# Reading a minibinder interface on a CENP-V/GFA domain

The starting design is a helical minibinder of 91 residues that sits against a CENP-V/GFA domain-containing protein from Dothideomycetidae. All structures and outcomes here are computed predictions, untested by experiment.

The target, possibly one domain of a larger protein: MAPSPQRATATCFCGTVQLELPVEGQDLTQVFVCHCLDCRKLTASVFTTAFVVKDSSLSHLRGESSLGTYARSSTIASGNTMTNYFCKDCGTLMYRRSSGFPGLSITRVGTVDDVSLHDTKLKPRVEIWCQSRVAWFGGVEGIKQSDDQAAL

The starting binder: GYAPNDPNSPAALLRRFFREAERNGVEDAEEQMQRLRERARREGMTIDDFQELQRIYREQARRRRRRRSARLARALAAAKRLLRILQQDLS

Modelled complex:
Amino acid sequence: MAPSPQRATATCFCGTVQLELPVEGQDLTQVFVCHCLDCRKLTASVFTTAFVVKDSSLSHLRGESSLGTYARSSTIASGNTMTNYFCKDCGTLMYRRSSGFPGLSITRVGTVDDVSLHDTKLKPRVEIWCQSRVAWFGGVEGIKQSDDQAAL
Amino acid sequence: GYAPNDPNSPAALLRRFFREAERNGVEDAEEQMQRLRERARREGMTIDDFQELQRIYREQARRRRRRRSARLARALAAAKRLLRILQQDLS
């Protein structure tokens, strides 16, 4: 029998909200660095790392009722509604969802409790929006960089 | 997702867009991409659907490099803008 895909917990800064997420297998669809300006604002950083999972594999272990939401469509280039899910107690962004990609959640690597996974299973596979990368950051060594929008 | 041969899937629409652009040119390339965007907005798409759009775009970009075409270049520019907009939703 093949072993079940590994899962990991992700917790907000204050501990109130905790998820369980796939960190390998088909329900983990992408792991990436994003340099876009929206991501910079959302995370208060000059880039973010995230991983995309299927909603059916995202479990709320605790604190689901403590998640706040902020939804926006009028400034989203696609016209889709982007919804941020964050801990109401501490503000940690836990995941985002787009109405244009139903059934997916864009989760945040830094919330994953086992920090060894940040270097291994959740090491970014691609960088996106590289045209906005800050000049002093050369990118992630050894992965594909999408400098040309064609490589997306 | 869409069935593999669905003529109205985002992939089928994008392939048709490029075929028409190469054969006859398209005067309304941005408008056609806007309509595809609106269809994707109303119906949503899977990650597999989006990845197929990316593969189609890359194939056409390779064809343009091998065979210079002003019609294909304009079509590629319009499609590229669409794909960047959709990709930002996954951030």

The binder's fourth helix supplies much of the interface. Its Asp89 hydrogen-bonds to target Ser78, Asn80 and Ser98, while Arg84, Gln87 and Gln88 lie against target Ile128 and Trp129. Binder Met45, Phe50 and Leu90 gather around target Phe101. Helix 2 rests on the target loop containing Ser78, and helix 3 meets the target's C-terminal tail.

Every mutation is in the binder, and each mutant is compared with the incumbent, the best design so far.

## Arginine 58 to glutamine, serine 91 to alanine

Arg58, in helix 3, grazes target Ala150 and Ala151. The terminal Ser91 rests on target Cys34, and its backbone hydrogen-bonds to target Arg108. In a word, the prediction is worse, and by a wide margin. No reliable pose emerges, so contacts cannot tell us which mutation is responsible.

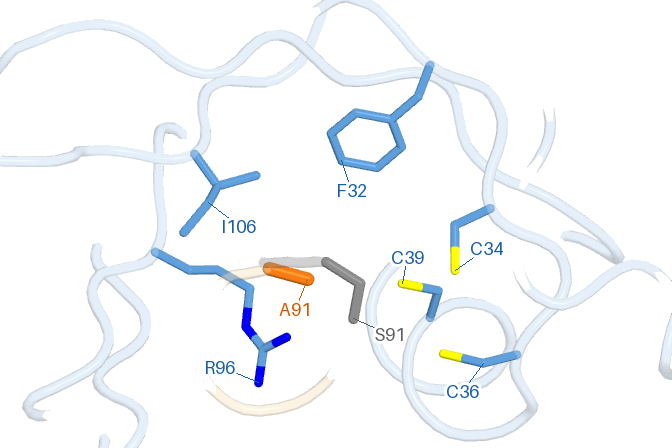
Serine 91 to alanine is overlaid on the earlier pose near target Phe32 and Cys34, with the old side chain gray, the new one orange and target residues blue. The close-ups each come from a single predicted structure, whose polar contacts are dashed; a bond that most other predictions lack is treated as absent in the text.

## Threonine 46 to isoleucine, leucine 90 to tyrosine

Loop residue Thr46 brushes target Phe101, and Leu90 lies against the same ring. This mutant is likely to bind far less avidly than the incumbent. Its placement is uncertain. A larger, more polar tyrosine may fit poorly beside that ring, but the two mutations are not separated.

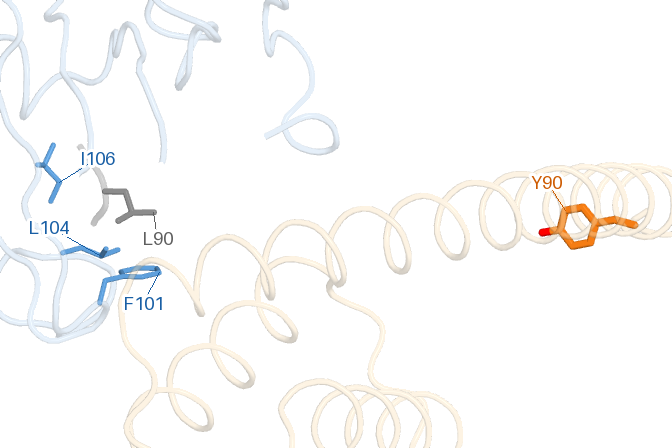
Leucine 90 to tyrosine is overlaid on the earlier pose near target Phe101, Leu104 and Ile106.

## Alanine 40 to valine

Ala40, in helix 2, makes no consistent target contact. The computed binding call is improved, and Val40 is carried forward. Valine just reaches target Gly100. Its extra methyl groups may fill a little space at the interface edge, though so light a contact is only a partial explanation.

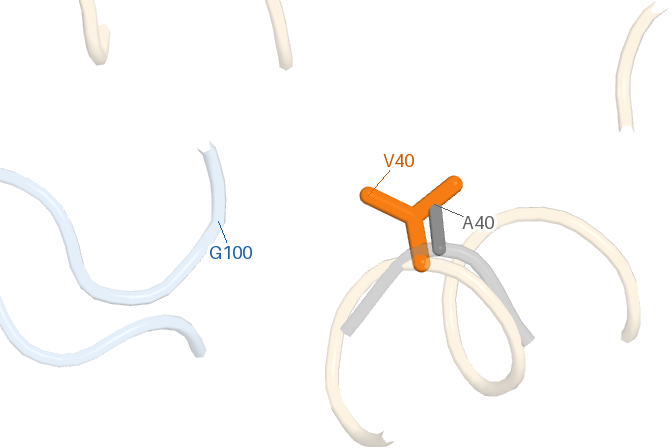
Alanine 40 to valine is shown with target Gly100.

## Arginine 41 to threonine, methionine 45 to phenylalanine, glutamine 51 to histidine, glutamine 88 to phenylalanine

Arg41 touches target Gly79, Gln88 meets target Trp129, and Gln51 has no regular partner. Met45 leans on target Phe101 and shares a backbone hydrogen bond with target Gly100. For this set, predicted binding is much lower. No dependable pose results, perhaps because several contact sites change together.

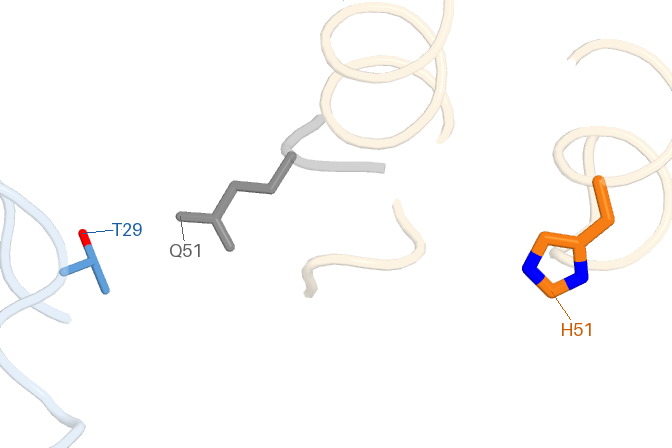
Glutamine 51 to histidine is overlaid on the earlier pose near target Thr29.

## Arginine 37 to leucine, arginine 42 to lysine, threonine 46 to serine, glutamine 60 to phenylalanine

Arg37, in helix 2, rests on target Ser78 and hydrogen-bonds to its backbone. Thr46 skims target Phe101, while Arg42 and Gln60 lack lasting contacts. As modelled, these mutations neither help nor hurt binding, and the incumbent stays. Leu37 and Ser46 touch the same partners, and Lys42 and Phe60 gain none. Arginine's hydrogen bond therefore seems dispensable.

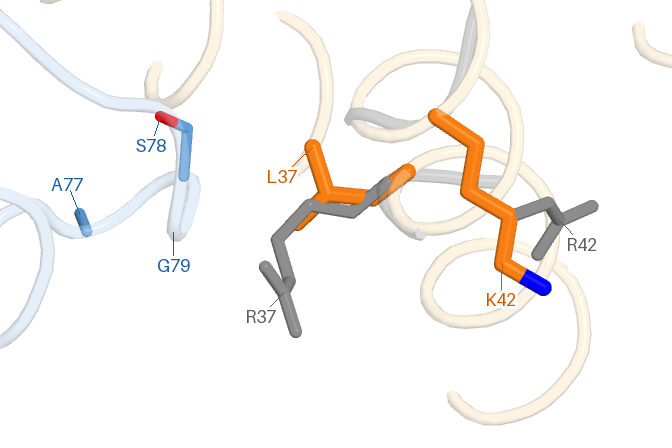
Arginine 37 to leucine and arginine 42 to lysine are shown with target Ala77, Ser78 and Gly79.

## Tyrosine 57 to arginine, arginine 58 to glutamine

In the incumbent, Tyr57 has no steady partner, and Arg58 lightly touches target Ala151 and Leu152. The short verdict on predicted binding is far worse, with no trustworthy pose. Glutamine 58 has now accompanied two large losses, which casts suspicion on it, although arginine's light contacts do not explain why.

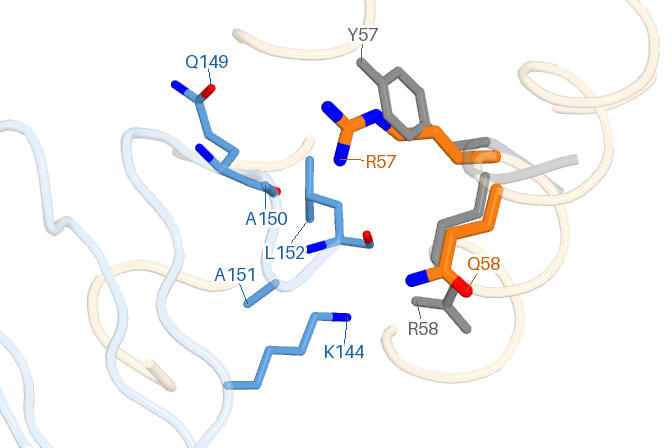
Tyrosine 57 to arginine and arginine 58 to glutamine are overlaid on the earlier pose near target Ala150, Ala151 and Leu152.

## Alanine 61 to arginine, serine 91 to alanine

Ala61, in helix 3, does not engage the target. Ser91 sits against target Phe32 and Cys34, with its backbone bonded to target Arg108. This mutant is expected to bind more avidly, and it becomes the incumbent.

Ala91 preserves serine's contacts, Arg61 just reaches target Asp148, and binder Gln51 gains a hydrogen bond to the backbone of target Leu152. A positive charge near the acidic part of the tail plausibly helps, though it is not tested alone. Alanine's acceptance here also adds to the suspicion of glutamine 58.

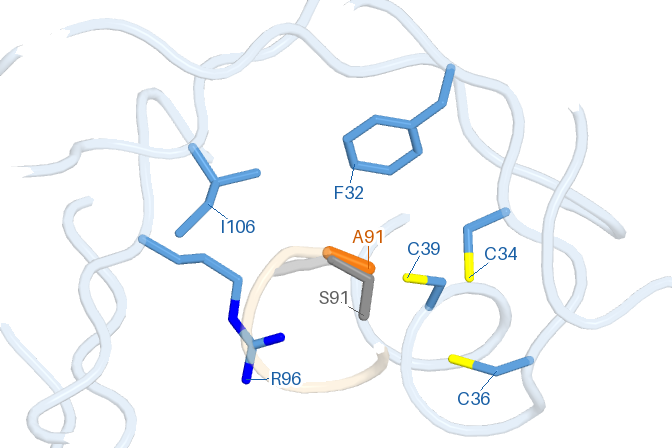
Serine 91 to alanine is shown with target Phe32, Cys34 and Arg96.

## Arginine 37 to leucine, aspartate 48 to glutamate

Neither Arg37 nor Asp48, in helix 3, holds a target contact in this incumbent. The predicted binding call is unchanged, and neither mutation is kept. The longer Glu48 forms a salt bridge with target Lys54, but exposed ion pairs often contribute little. Other shifts may cancel: binder Leu86 gains target Phe101, for example, while binder Asp89 loses target Met82.

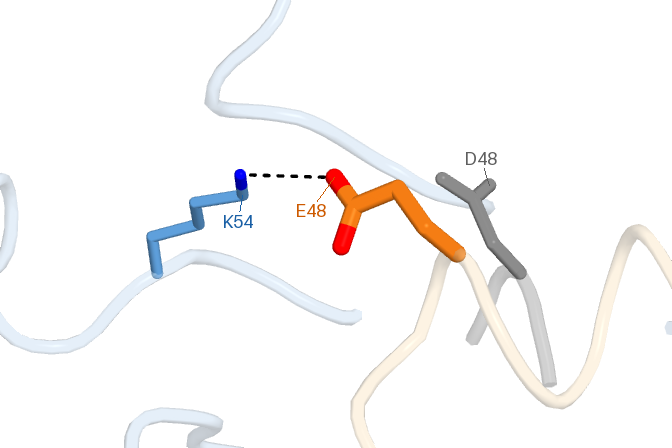
Aspartate 48 to glutamate is shown with target Lys54.

## Asparagine 24 to glutamate, glutamine 60 to arginine, arginine 64 to glutamate, alanine 91 to serine

Asn24, in helix 1, and Gln60 and Arg64, in helix 3, have no stable target partners. Ala91 contacts target Phe32, Cys34 and Arg108. For this mutant, computed binding is lower.

Ser91 loses target Phe32, and binder Gln51 loses its hydrogen bond, although binder Arg37 regains target Ser78. The other new side chains remain unengaged, so any effect of their charges is probably indirect.

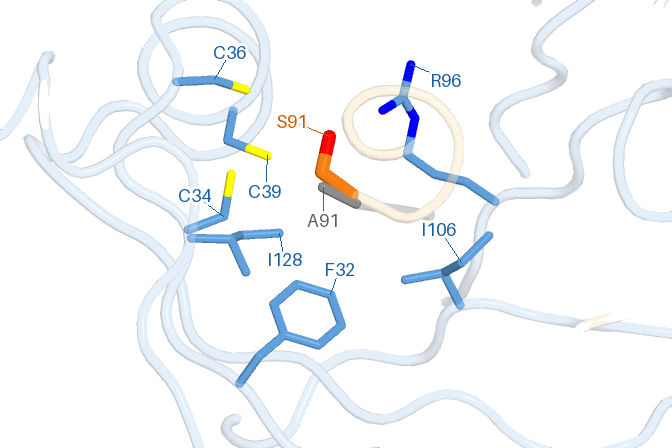
Alanine 91 to serine is shown with target Phe32, Cys34 and Ile128.

## Isoleucine 47 to serine, phenylalanine 50 to glutamate, arginine 84 to alanine, glutamine 87 to isoleucine

Ile47 meets target Leu104, Phe50 meets target Phe101 and Leu152, and Arg84 engages target Trp129. Gln87 touches target Ile128 and hydrogen-bonds to the backbone of target Ala151. Together, the mutations severely hurt modelled binding and leave no convincing pose. Putting polar and charged groups against a hydrophobic patch is a likely cost, but the helix 4 changes could also contribute.

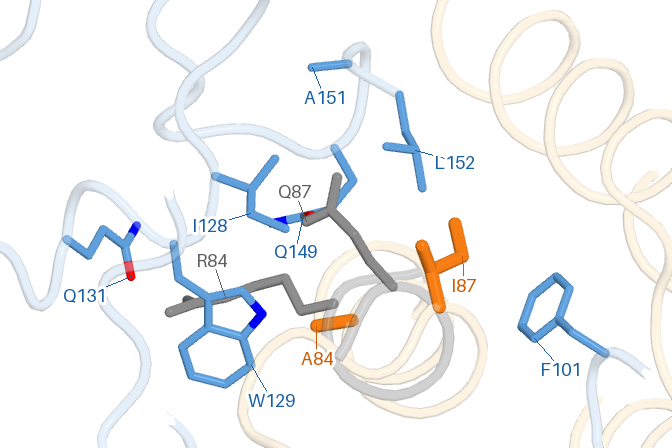
Glutamine 87 to isoleucine and arginine 84 to alanine are overlaid on the earlier pose near target Ile128 and Trp129.

## Asparagine 24 to glutamine, leucine 36 to isoleucine, arginine 37 to leucine, alanine 91 to serine

Of these residues, only Ala91 consistently touches the target, at Phe32, Cys34 and Arg108. In a word, the prediction is better, and all four mutations enter the incumbent.

Leu37 settles against target Ser78. Ser91 touches target Cys34, and its backbone now bonds to both target Arg96 and Arg108. Gln24 and Ile36 stay unengaged, while binder Gln51 and Lys80 lose contacts with the target's tail. Leu37 has appeared in neutral mutants and the return to Ser91 in a poorer one, so credit belongs to the combination.

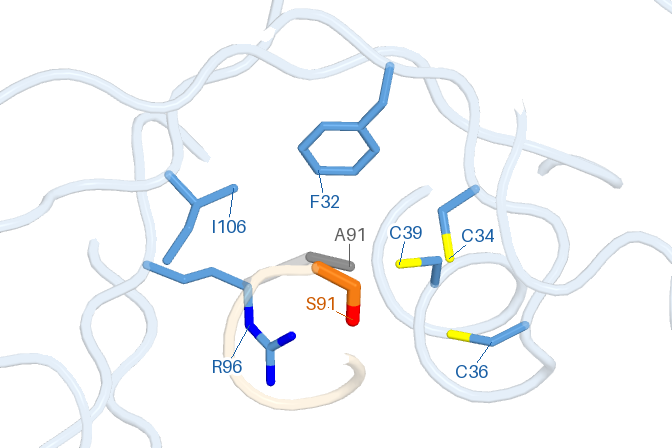
Alanine 91 to serine is shown with target Cys34, Arg96 and Ile106.

## Phenylalanine 50 to glycine, arginine 84 to histidine

Phe50 presses against target Phe101, and Arg84 now only grazes target Trp129. This mutant is predicted to bind far less avidly. Gly50 merely brushes target Leu152, whereas His84 contacts target Trp129, Asp148 and Gln149. Binder Gln88 loses target Trp129, and binder Arg58 approaches the like-charged target Lys144. Glycine is the likelier culprit, since it removes aromatic packing and tends to destabilize helices.

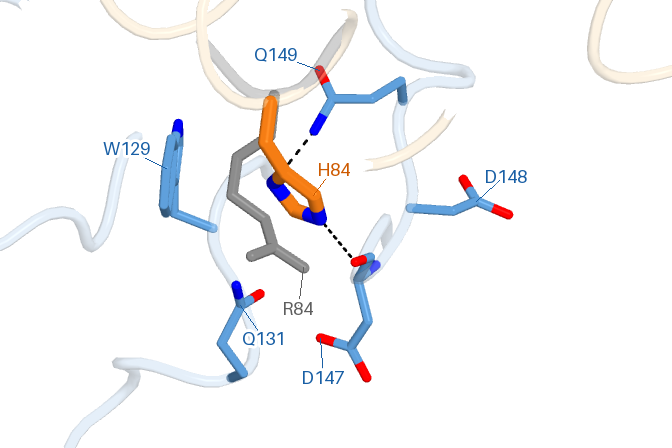
Arginine 84 to histidine is shown with target Trp129, Asp148 and Gln149.

## Glutamine 87 to lysine

Gln87 lies on target Ile128 and hydrogen-bonds to the backbone of target Gln149. The computed binding call is weakened. Yet lysine retains both interactions, touches target Trp129 and Leu152, and bonds to the backbone of target Asp148. The contacts do not explain the loss; partly burying a charge may cost more than they repay.

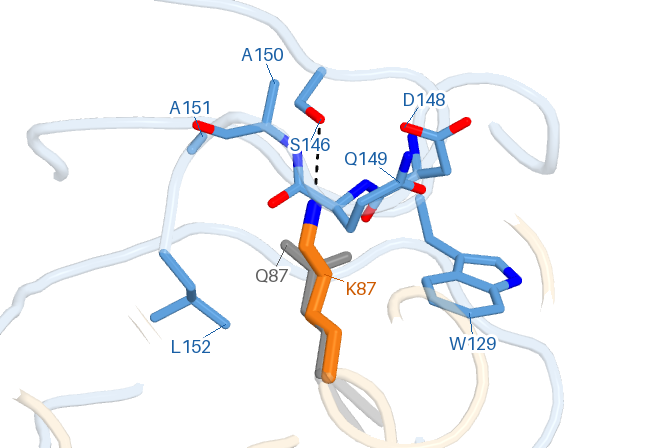
Glutamine 87 to lysine is shown with target Trp129, Asp148, Gln149 and Leu152.

## Glutamine 54 to phenylalanine, leucine 83 to alanine, arginine 84 to asparagine, aspartate 89 to serine

Gln54 hydrogen-bonds to the backbone of target Ala150, which Leu83 skims. Arg84 brushes target Trp129, and Asp89 bonds to target Ser78, Asn80 and Ser98. For this set, expected binding is much lower, and the pose is unresolved. Phenylalanine cannot reproduce glutamine's hydrogen bond, and serine lacks aspartate's carboxylate, so both may matter.

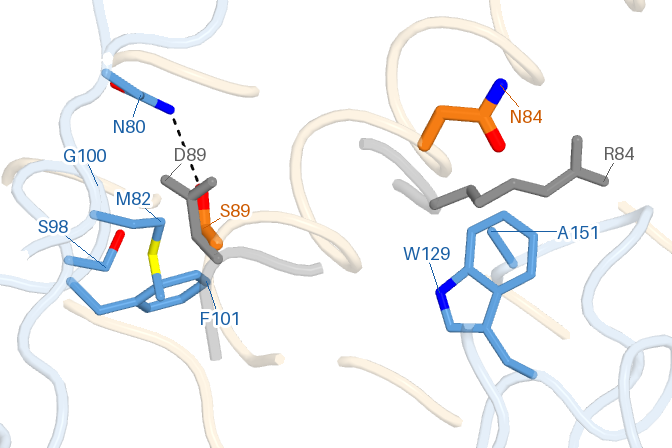
Aspartate 89 to serine and arginine 84 to asparagine are shown with target Asn80, Ser98 and Trp129.

## Arginine 58 to valine, arginine 84 to methionine, aspartate 89 to leucine, leucine 90 to alanine

Arg58 and Arg84 lightly touch target Ala150 and Trp129, respectively. Asp89 holds its polar network, and Leu90 flanks target Phe101. These mutations greatly hurt predicted binding, and no credible pose remains. Leucine's side chain cannot accept hydrogen bonds and alanine covers less of an aromatic ring, though neither explanation is isolated.

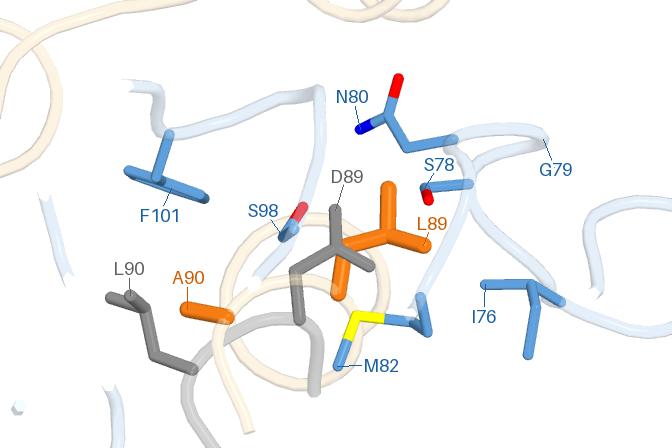
Aspartate 89 to leucine and leucine 90 to alanine are overlaid on the earlier pose near target Ser78, Asn80, Ser98 and Phe101.

## Aspartate 48 to glutamate

Asp48 has no persistent target partner. The one-word prediction is neutral, and the incumbent stays. Glu48 also lacks a partner this time, suggesting that its earlier salt bridge is marginal.

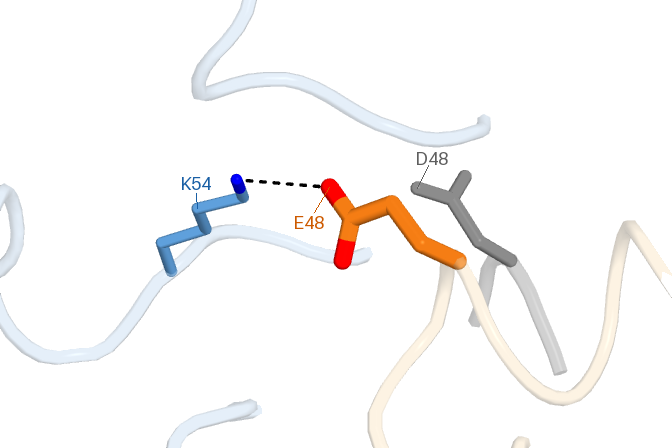
Aspartate 48 to glutamate is drawn with target Lys54.

## Isoleucine 85 to leucine

Ile85, in helix 4, rests against target Ala77 and Ser78. This mutant is expected to bind less avidly than the incumbent. Leucine keeps both partners, and binder Arg84 gains target Asp148, so no lost contact explains the result. Isoleucine's branching may simply fit this loop better.

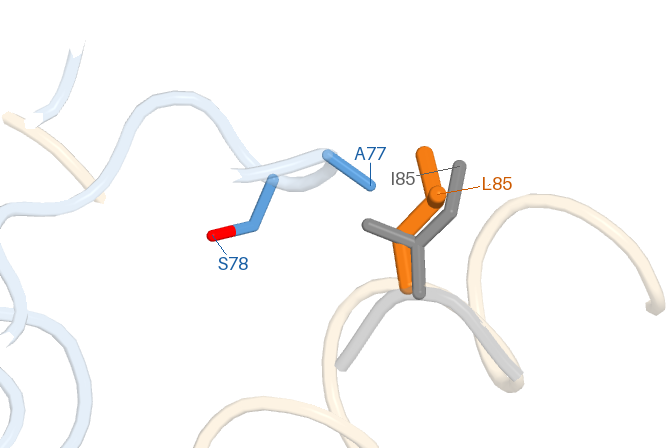
Isoleucine 85 to leucine is shown with target Ala77 and Ser78.

## Aspartate 89 to serine

Besides bonding to target Ser78, Asn80 and Ser98, Asp89 lies against target Met82 and Phe101. The modelled binding call is greatly weakened. Serine still bonds to target Ser78 and Asn80, but reaches target Ser98 only through a backbone hydrogen bond and loses target Met82. A short hydroxyl apparently cannot replace a charged carboxylate among these donors.

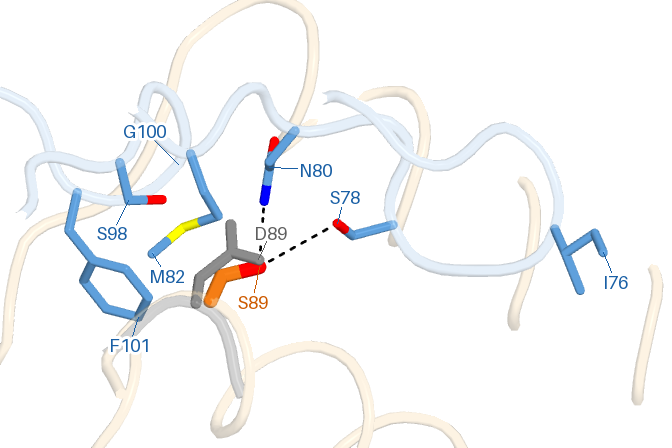
Aspartate 89 to serine is shown with target Ser78, Asn80, Met82 and Ser98.

## The final design and what this target wants

The best design overall is the last incumbent: GYAPNDPNSPAALLRRFFREAERQGVEDAEEQMQRILERVRREGMTIDDFQELQRIYREQRRRRRRRRSARLARALAAAKRLLRILQQDLS

It carries asparagine 24 to glutamine, leucine 36 to isoleucine, arginine 37 to leucine, alanine 40 to valine and alanine 61 to arginine, with position 91 back at serine. It is predicted to bind far better than the start, with a confidently modelled interface in which binder Arg61 forms a salt bridge with target Asp148.

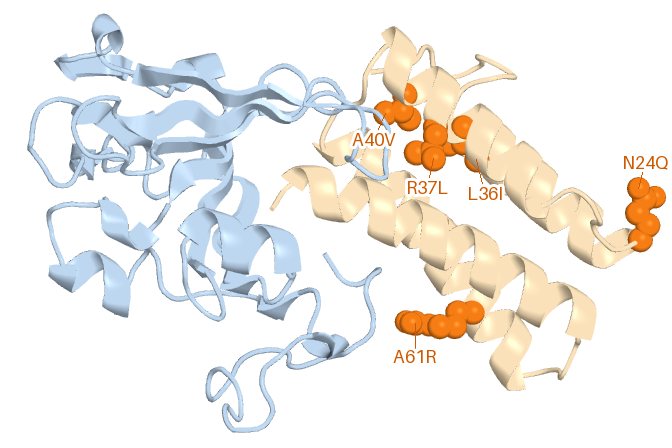
The final complex shows the target in pale blue, the binder in pale orange, and side chains that differ from the start as orange spheres.

The predictions most clearly favor aspartate at binder position 89, facing target Ser78, Asn80 and Ser98. Single mutations also support isoleucine over leucine at 85 and neutral glutamine over lysine at 87.

Combined mutations suggest keeping the binder's hydrophobic Met45, Phe50 and Leu90 around target Phe101, with binder Ile47 nearby and Gln88 against target Trp129. Along the target's tail, they favor binder Gln54, Arg58 and Arg61, though none is tested alone. At the binder's edge, valine is preferred to alanine at 40, position 37 accepts leucine, and position 48 takes either acid. A small serine or alanine at 91 preserves the backbone bond to target Arg108.

The predictions argue against removing the carboxylate at 89, shrinking or charging the hydrophobic cluster, and choosing a side chain merely because it touches more of the target.